# Shaping a nanobody against ribonuclease VapC

An arginine stands out among the leucines on one face of our target, ribonuclease VapC from Pseudomonadota, bringing a positive charge to a largely greasy site. Every structure and binding verdict we meet comes from computation, with no experiment behind it.

Here is the target: MIAVDTNVLVRLLVGDDLTQRERAAALFAQAEAIFIAKTVLLESAWVLQSAYAFPRTDVADALGKLAGLPNVVVEDAERVAQALGHAQRGVDVADALHVASSSEAETFYTFDQRLIRQAGAQGLVIAEPPHQSG

And here is our starting nanobody: QVQLQESGGGLVQPGGSLRLSCSASGSLSSINAMGWYRQALGKQRELVANILTKGITSYIDSVKGRFTISRDNAKNMVYLQMNSLKPEDTAVYFCNAERLGGFVLDDGAAYWGQGTQVTVSS

Here is the predicted structure of the unmutated complex.
């Protein structure tokens, strides 16, 4: 089993350097299994959205399909699959990964009102930090 | 759904030039890149040149300096200017449009034209 970093994924998905794209593609075609860490997925989403200005839904779709390739093994596969599913339906990839990775908590606190509205409950409460009563 | 149509192919002598055109229509908002592939008789289709939505261009080594890919966003057109043509450039040339990851992902990520024949004969 091999592992790849963000740069390999970006060259594969974007193709802005054709020589490196071909090398990345050959690696994916020849490897028996390819491990992708959650931190690599997180960084890839950020790079594709911030540096390349891809829409969030296109990024989520591409990362979801990449994670679903037959020879790809993703860290924490069940939770990541749920996260990428939420991201394909409009949740930011980073937010989805943070929430999915917080399964040991009862409550996930955020100031992001969109995340509070968008999060499906799976035993995890998503709320704004409470105001302090004086 | 994206529709692509090529034009500009033909017969040319070695050293000559051709300009291929590709007209794109349909749902173009998700397209990351457009480009040209070619397929010689009995060979697999190979990428020739690629242009990203942001204008970054890439070429295979065998065509660098001879081919130029460009786009007209207002007309949704992509062009391949082919100069100094060689017999080895003989192939059917296909216009291609790709969503993010379309090269490596199985389905729905790439669209193809019908192809236009380029023949370079001595």
């Amino acid at each position: 089993m091999i592992a790849v970093d963000t740069n390999v994924l970006v060259r594969l998905l974007v193709g802005d350097d054709l020589t490196q794209r071909e090398r990345a593609a050959a690696l994916f075609a020849q490897a028996e299994a390819i491990f992708i860490a959650k931190t690599v997925l997180l960084e890839s989403a950020w790079v594709l959205q911030s540096a390349y200005a891809f829409p969030r839904t296109d990024v989520a779709d591409a990362l979801g399909k990449l994670a679903g390739l037959p020879n790809v093994v993703v860290e924490d596969a069940e939770r990541v699959a749920q996260a990428l599913g939420h991201a394909q339906r409009g949740v930011d990839v980073a937010d989805a990964l943070h929430v999915a990775s917080s399964s040991e908590a009862e409550t996930f606190y955020t100031f992001d009102q969109r995340l509070i509205r968008q999060a499906g409950a799976q035993g995890l409460v998503i709320a704004e930090p409470p105001h302090q009563s004086g | 759904q994206v529709q692509l149509q090529e034009s500009g192919g033909g017969l040319v002598q070695p050293g000559g030039s051709l300009r291929l055109s590709c007209s794109a229509s349909g749902s173009l908002s998700s397209i990351n890149a457009m480009g040209w592939y070619r397929q010689a008789l009995g060979k697999q289709r190979e990428l020739v040149a690629n242009i990203l939505t942001k204008g970054i261009t890439s070429y295979i080594d065998s065509v660098k300096g001879r081919f130029t890919i460009s786009r007209d966003n207002a007309k949704n057109m992509v062009y391949l200017q082919m100069n100094s043509l060689k017999p080895e450039d003989t192939a059917v040339y296909f216009c291609n449009a790709e969503r993010l990851g379309g090269f490596v992902l199985d389905d729905g990520a790439a669209y193809w034209g019908q192809g236009t024949q380029v023949t370079v004969s001595s």

Numbering runs sequentially along each chain, with no antibody scheme. The arginine is target R21, and binder E98 pairs with it. The rest of CDR3 lies mostly against the target's helices, while CDR1 and CDR2 meet its loops. Each variant builds on the incumbent, the best design so far.

## 1. S30G + N32S + L105F

In CDR1, S30 grazes target D58, while N32 touches target F54 and hydrogen-bonds to the V14 backbone. In CDR3, L105 rests against target A62, K65 and L66. According to the structural model, these mutations increase binding, and all three carry forward.

S32 gives up that bond, but binder N50 gains one to the target's G15 backbone. F105 also reaches target L13, so the larger ring may fill this hydrophobic patch better.

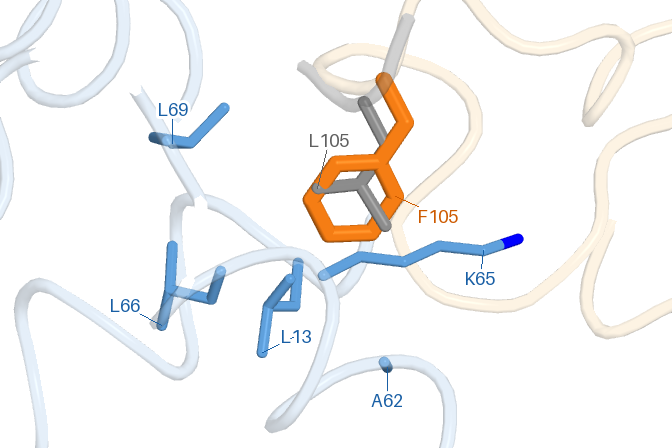
L105F beside target L13, A62, K65, L66 and L69, with the old side chain gray, the new one orange and the target's residues blue. Throughout, dashed lines are the polar contacts of just the one model drawn; the discussion ignores those that don't recur across predictions.

## 2. S32I + L100M + F105L

S32 touches target F54. CDR3's L100 nestles among target L13, L48, F54, V59 and A62, and F105 spans L13 to L66. Should the binder carry these mutations, its predicted affinity will fall.

I32 and M100 keep the same partners, but L105 trades target L13 and A62 for L69. The missing ring is a reasonable suspect.

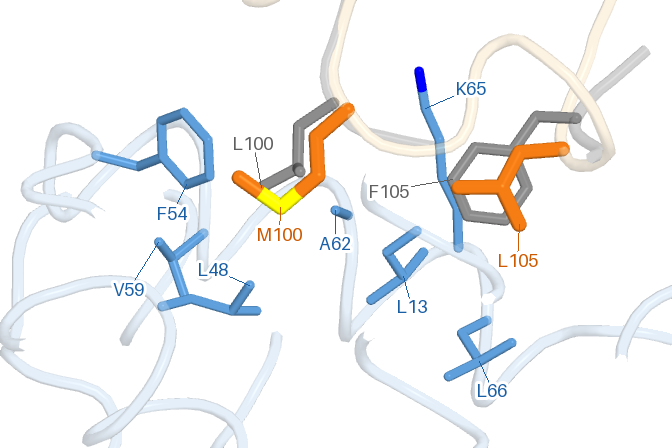
L100M + F105L with target L13, L48, F54, V59, A62, K65 and L66.

## 3. S32N + F105L

Now we restore two starting residues, replacing the serine at target F54 and the ring at L13. Relative to the incumbent, this makes a poorer binder in the model.

N32 regains its backbone bond, yet L105 again misses target L13. Our earlier gain therefore seems to depend on position 32, position 105 or both.

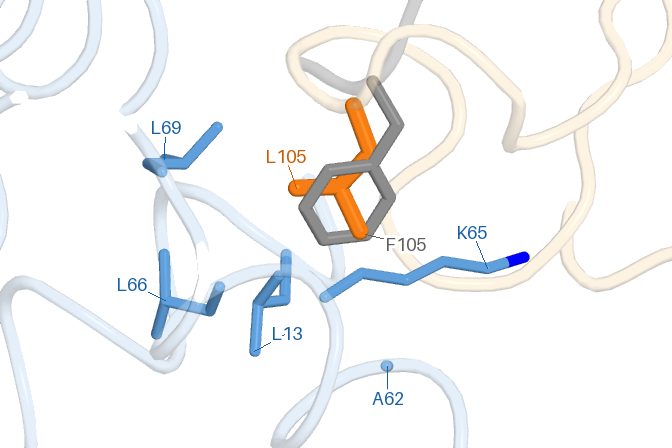
F105L with target L13, A62, K65, L66 and L69.

## 4. G30A + L100F + F103W

G30 skims target D58, L100 occupies its hydrophobic pocket, and CDR3's F103 lies against target R21 and A25. The model says these mutations sharply decrease binding.

A30 drifts out of contact. Both larger rings add contacts, including a W103 hydrogen bond to the target's L12 backbone, but binder G101 loses its backbone bond to target L13. Extra bulk may lever CDR3 out of its seat.

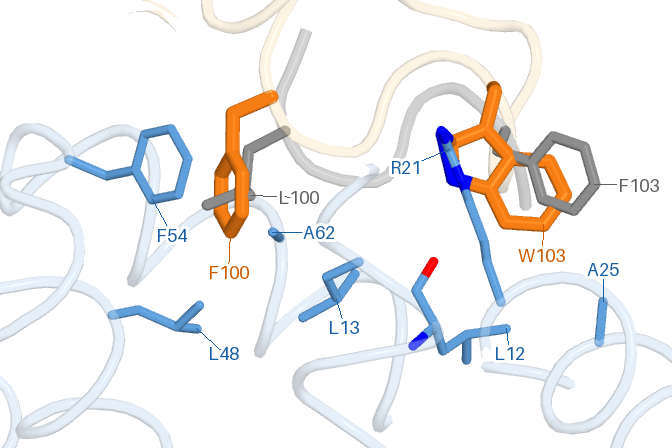
L100F + F103W with target L12, L13, R21, A25, L48, F54 and A62.

## 5. E98P + F105M

E98 forms the salt bridge to target R21, and F105 covers its hydrophobic patch. With these mutations, the expected affinity falls steeply.

The model cannot place this variant reliably, so we have no contacts to read. Proline removes the charge and constrains the backbone, and either could unsettle CDR3.

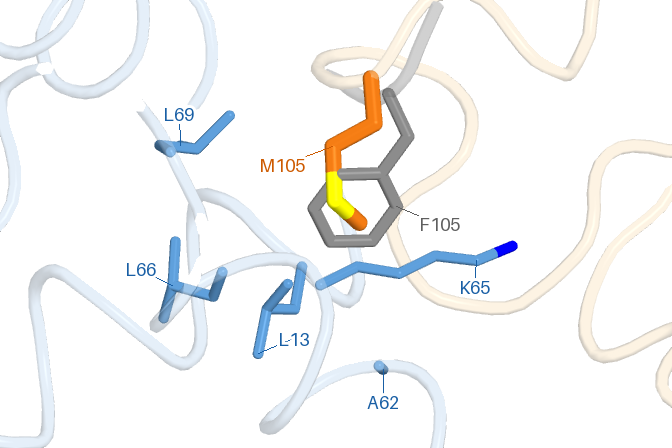
F105M with target L13, A62, K65, L66 and L69.

## 6. L52I + E98N

CDR2's L52 lies across target V14, G15, D16 and Y52, while E98 holds R21. Compared with the incumbent, the variant is predicted to be a far poorer binder.

N98 finds no lasting partner, I52 misses target G15, and binder N50 loses its bond there. The broken salt bridge is a likely cause, though the mutation at 52 may contribute.

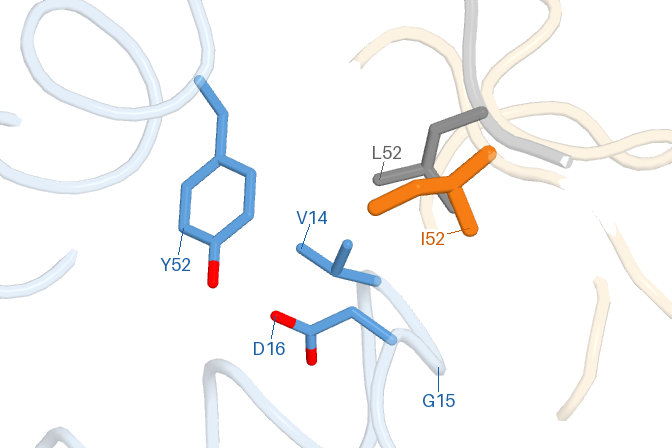
L52I with target V14, G15, D16 and Y52.

## 7. S32H + K54N + S58A

S32 meets target F54. In CDR2, K54 brushes target Y52 and A53, and S58 touches target D16 and L18. According to the model, binding is essentially unaffected, and the incumbent stays.

H32 bonds to the target's V14 backbone, A58 keeps serine's partners, and N54 sits clear. Binder L52 loses most of its contacts, so gains and losses may cancel.

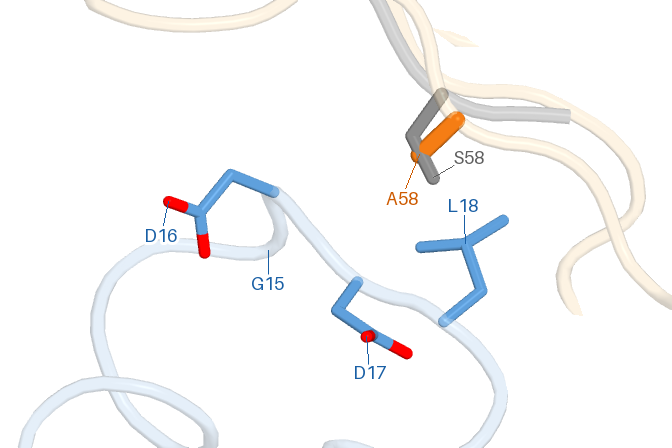
S58A with target G15, D16, D17 and L18.

## 8. K54D + L100I + V104A

K54 is at the rim by target Y52, L100 is in its pocket, and CDR3's V104 touches target L12. Should the binder carry this set, its computed affinity will drop a long way.

D54 has no regular partner, and A104 offers target L12 less surface. I100 gains target D58 but loses L13 and V59, suggesting that isoleucine's earlier branch fits the pocket poorly.

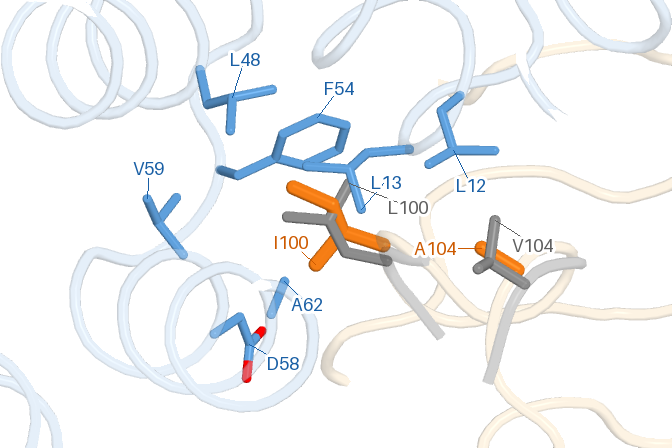
L100I + V104A with target L12, L13, L48, F54, D58, V59 and A62.

## 9. N50L + K54W + S58N

All three sit in CDR2: N50 bonds to the target's G15 backbone, K54 skirts Y52, and S58 meets D16 and L18. Against the incumbent, we get a poorer predicted binder.

W54 leans on target Y52 and F54, and N58 bonds to the D16 backbone. But leucine's side chain cannot make N50's bond, and binder L52 sheds contacts. Those losses probably outweigh the additions.

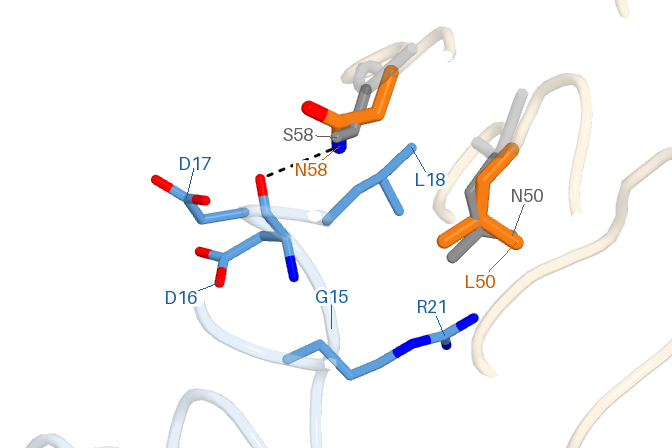
S58N + N50L with target G15, D16, D17, L18 and R21.

## 10. S32Y + F103E

S32 adjoins target F54, and F103 covers target R21 and A25. In the structural model, these mutations greatly decrease binding.

You might expect E103 to pair with the arginine, but it touches R21 without a salt bridge and loses A25. Y32 bonds to the target's L13 and G15 backbone, yet binder L52 loses most of its partners, perhaps crowded out.

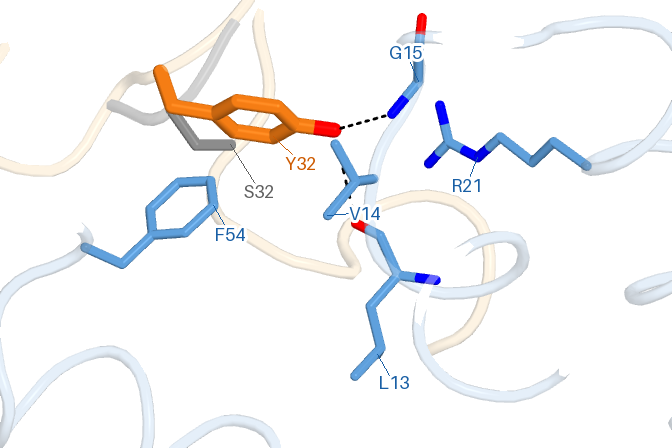
S32Y with target L13, V14, G15, R21 and F54.

## 11. N50L + L52R + K54L

N50 and L52 hold the target loop around G15, with K54 on the edge by Y52. With these mutations aboard, predicted affinity falls heavily.

L50 and L54 touch target L18 and Y52, respectively. R52 takes over the bond to G15, but loses V14 and Y52 and brings a positive charge near target R21. Repulsion plausibly adds to the cost of lost packing.

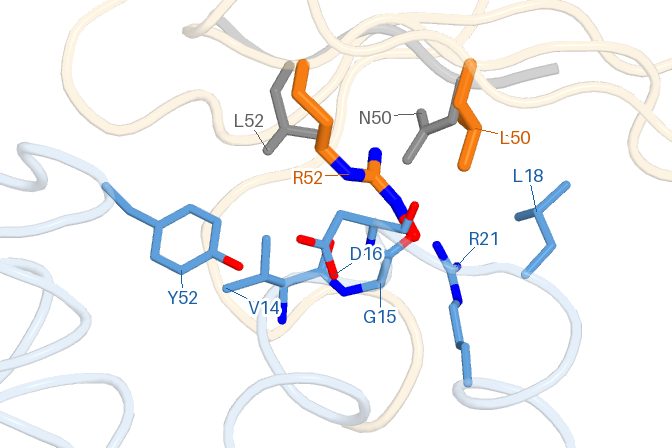
L52R + N50L with target V14, G15, D16, L18, R21 and Y52.

## 12. N50Y + D107Q

N50 supplies its bond to target G15, and CDR3's D107 forms a salt bridge with target K65. Relative to the incumbent, the modelled variant is a much poorer binder.

Y50 settles against target L18 and R21 without that bond, and neutral Q107 lets go of K65. Two polar anchors vanish together, and either could be responsible.

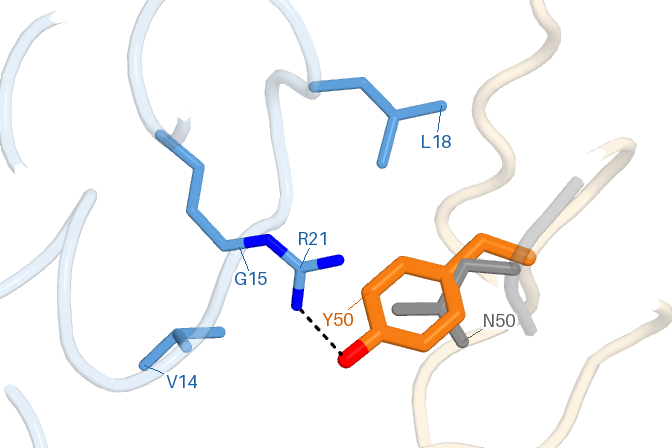
N50Y with target V14, G15, L18 and R21.

## 13. G30S + S58N + L100I

G30 lies just within reach of target D58, S58 meets target D16 and L18, and L100 fills its pocket. The model indicates that these mutations decrease binding.

S30 changes little, N58 loses target D16, and binder N50 loses its bond. I100 misses target L48 and V59, a second hint that shape matters in this pocket.

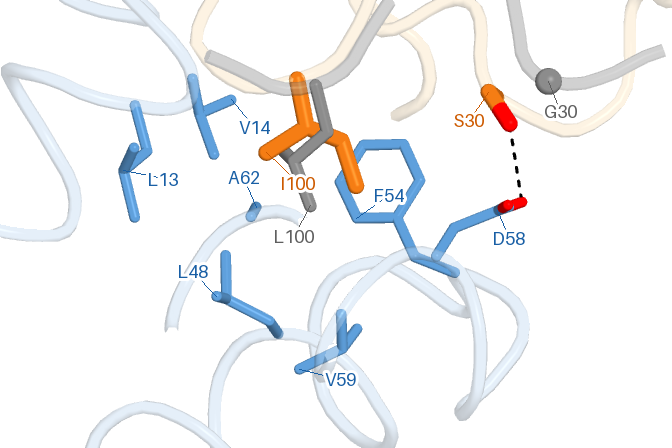
L100I + G30S with target L13, V14, L48, F54, D58, V59 and A62.

## 14. K54N + S58A + A110Q

K54 grazes target Y52 and A53, S58 touches target D16 and L18, and CDR3's A110 has no consistent contact. Should the binder carry these mutations, its predicted affinity will rise, so this becomes the incumbent.

N54 brushes target A51 and Y52, A58 keeps the same neighbours, and Q110 stays clear. The contacts do not explain the gain. Variant 7 shares the CDR2 pair, so the difference between them lies in keeping S32, adding Q110 or both.

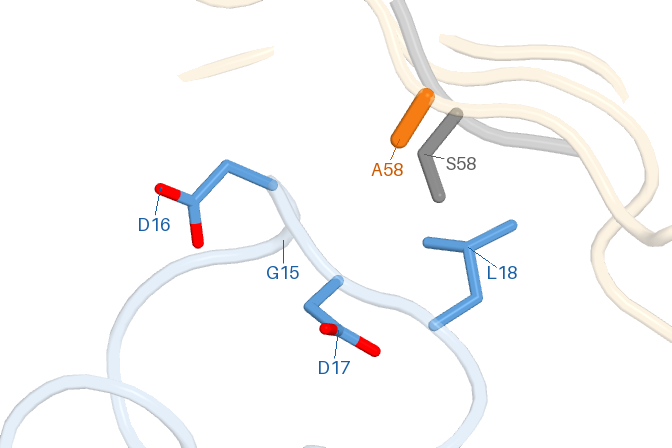
S58A with target G15, D16, D17 and L18.

## 15. F103H + A109G

F103 rests against target R21 and A25, while A109, also in CDR3, stays off the target. Relative to the incumbent, these mutations make a better predicted binder, and both carry forward.

H103 touches target L13 and hydrogen-bonds to both R21 and the L12 backbone. A compact polar ring seems to suit this spot, although G109 may also help by altering the loop's flexibility.

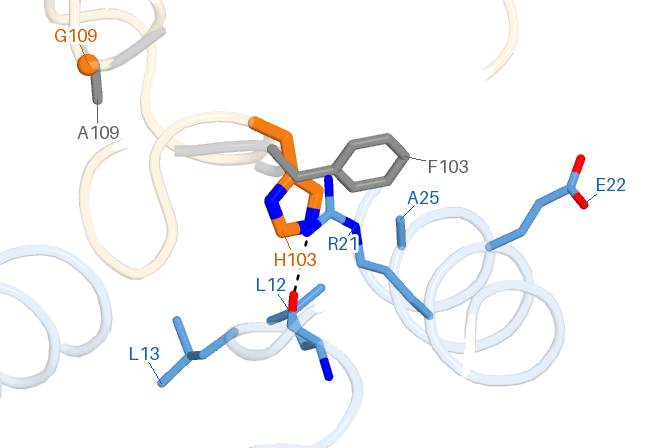
F103H + A109G with target L12, L13, R21, E22 and A25.

## 16. S32V + E98S + D107Y

S32 touches target F54, while E98 and D107 pair with target R21 and K65. According to the model, these mutations strongly decrease binding.

V32 keeps its contact, but S98 and Y107 both disengage, and binder N50 loses its bond. Removing both salt bridges is the likeliest explanation.

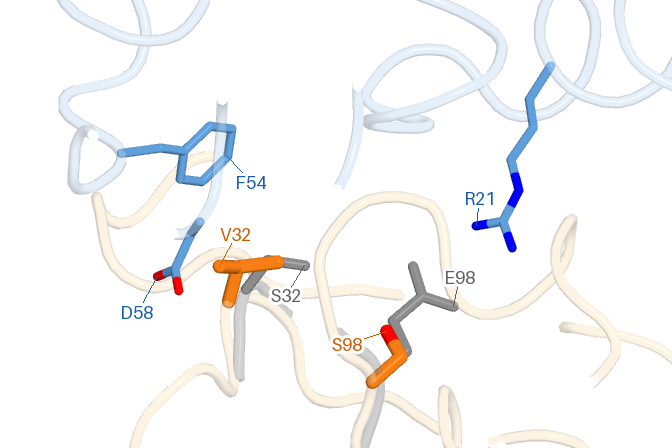
S32V + E98S with target R21, F54 and D58.

## What this target wants

Variant 15 is the overall best. It carries S30G + N32S + K54N + S58A + F103H + L105F + A109G + A110Q, has a confidently modelled interface, and is predicted to bind far better than the start.

Its sequence is: QVQLQESGGGLVQPGGSLRLSCSASGSLSGISAMGWYRQALGKQRELVANILTNGITAYIDSVKGRFTISRDNAKNMVYLQMNSLKPEDTAVYFCNAERLGGHVFDDGGQYWGQGTQVTVSS

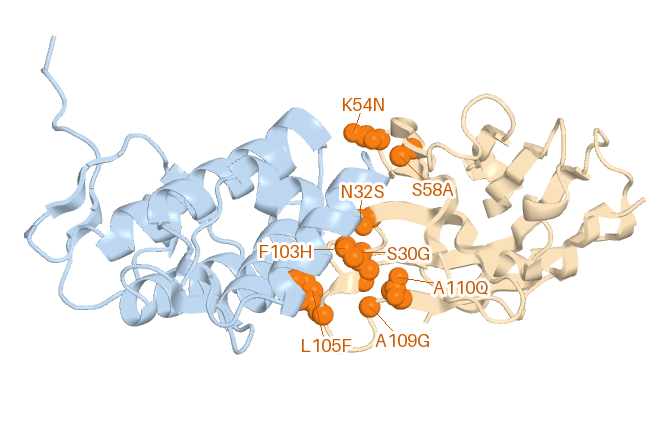
The final complex, target pale blue and binder pale orange, with side chains that differ from the start as orange spheres.

Because the mutations come in groups, each preference here is an inference. The predictions favor a hydrophobic core in CDR3: leucine at binder position 100 for the pocket by target F54 and V59, and phenylalanine at 105 to span target L13 to L69. Around it, they favor acidic E98 and D107 opposite target R21 and K65, and histidine at 103 to bond with R21 and the L12 backbone.

Along the target's V14 to L18 stretch, they favor binder N50 for its backbone bond, L52 for packing, and small residues at 32 and 58.

They disfavor neutralizing either acid, placing a positive charge near target R21, replacing N50 with a large hydrophobic side chain, and changing the shape of L100. New contacts seem to be worth little when they come at the expense of these anchors.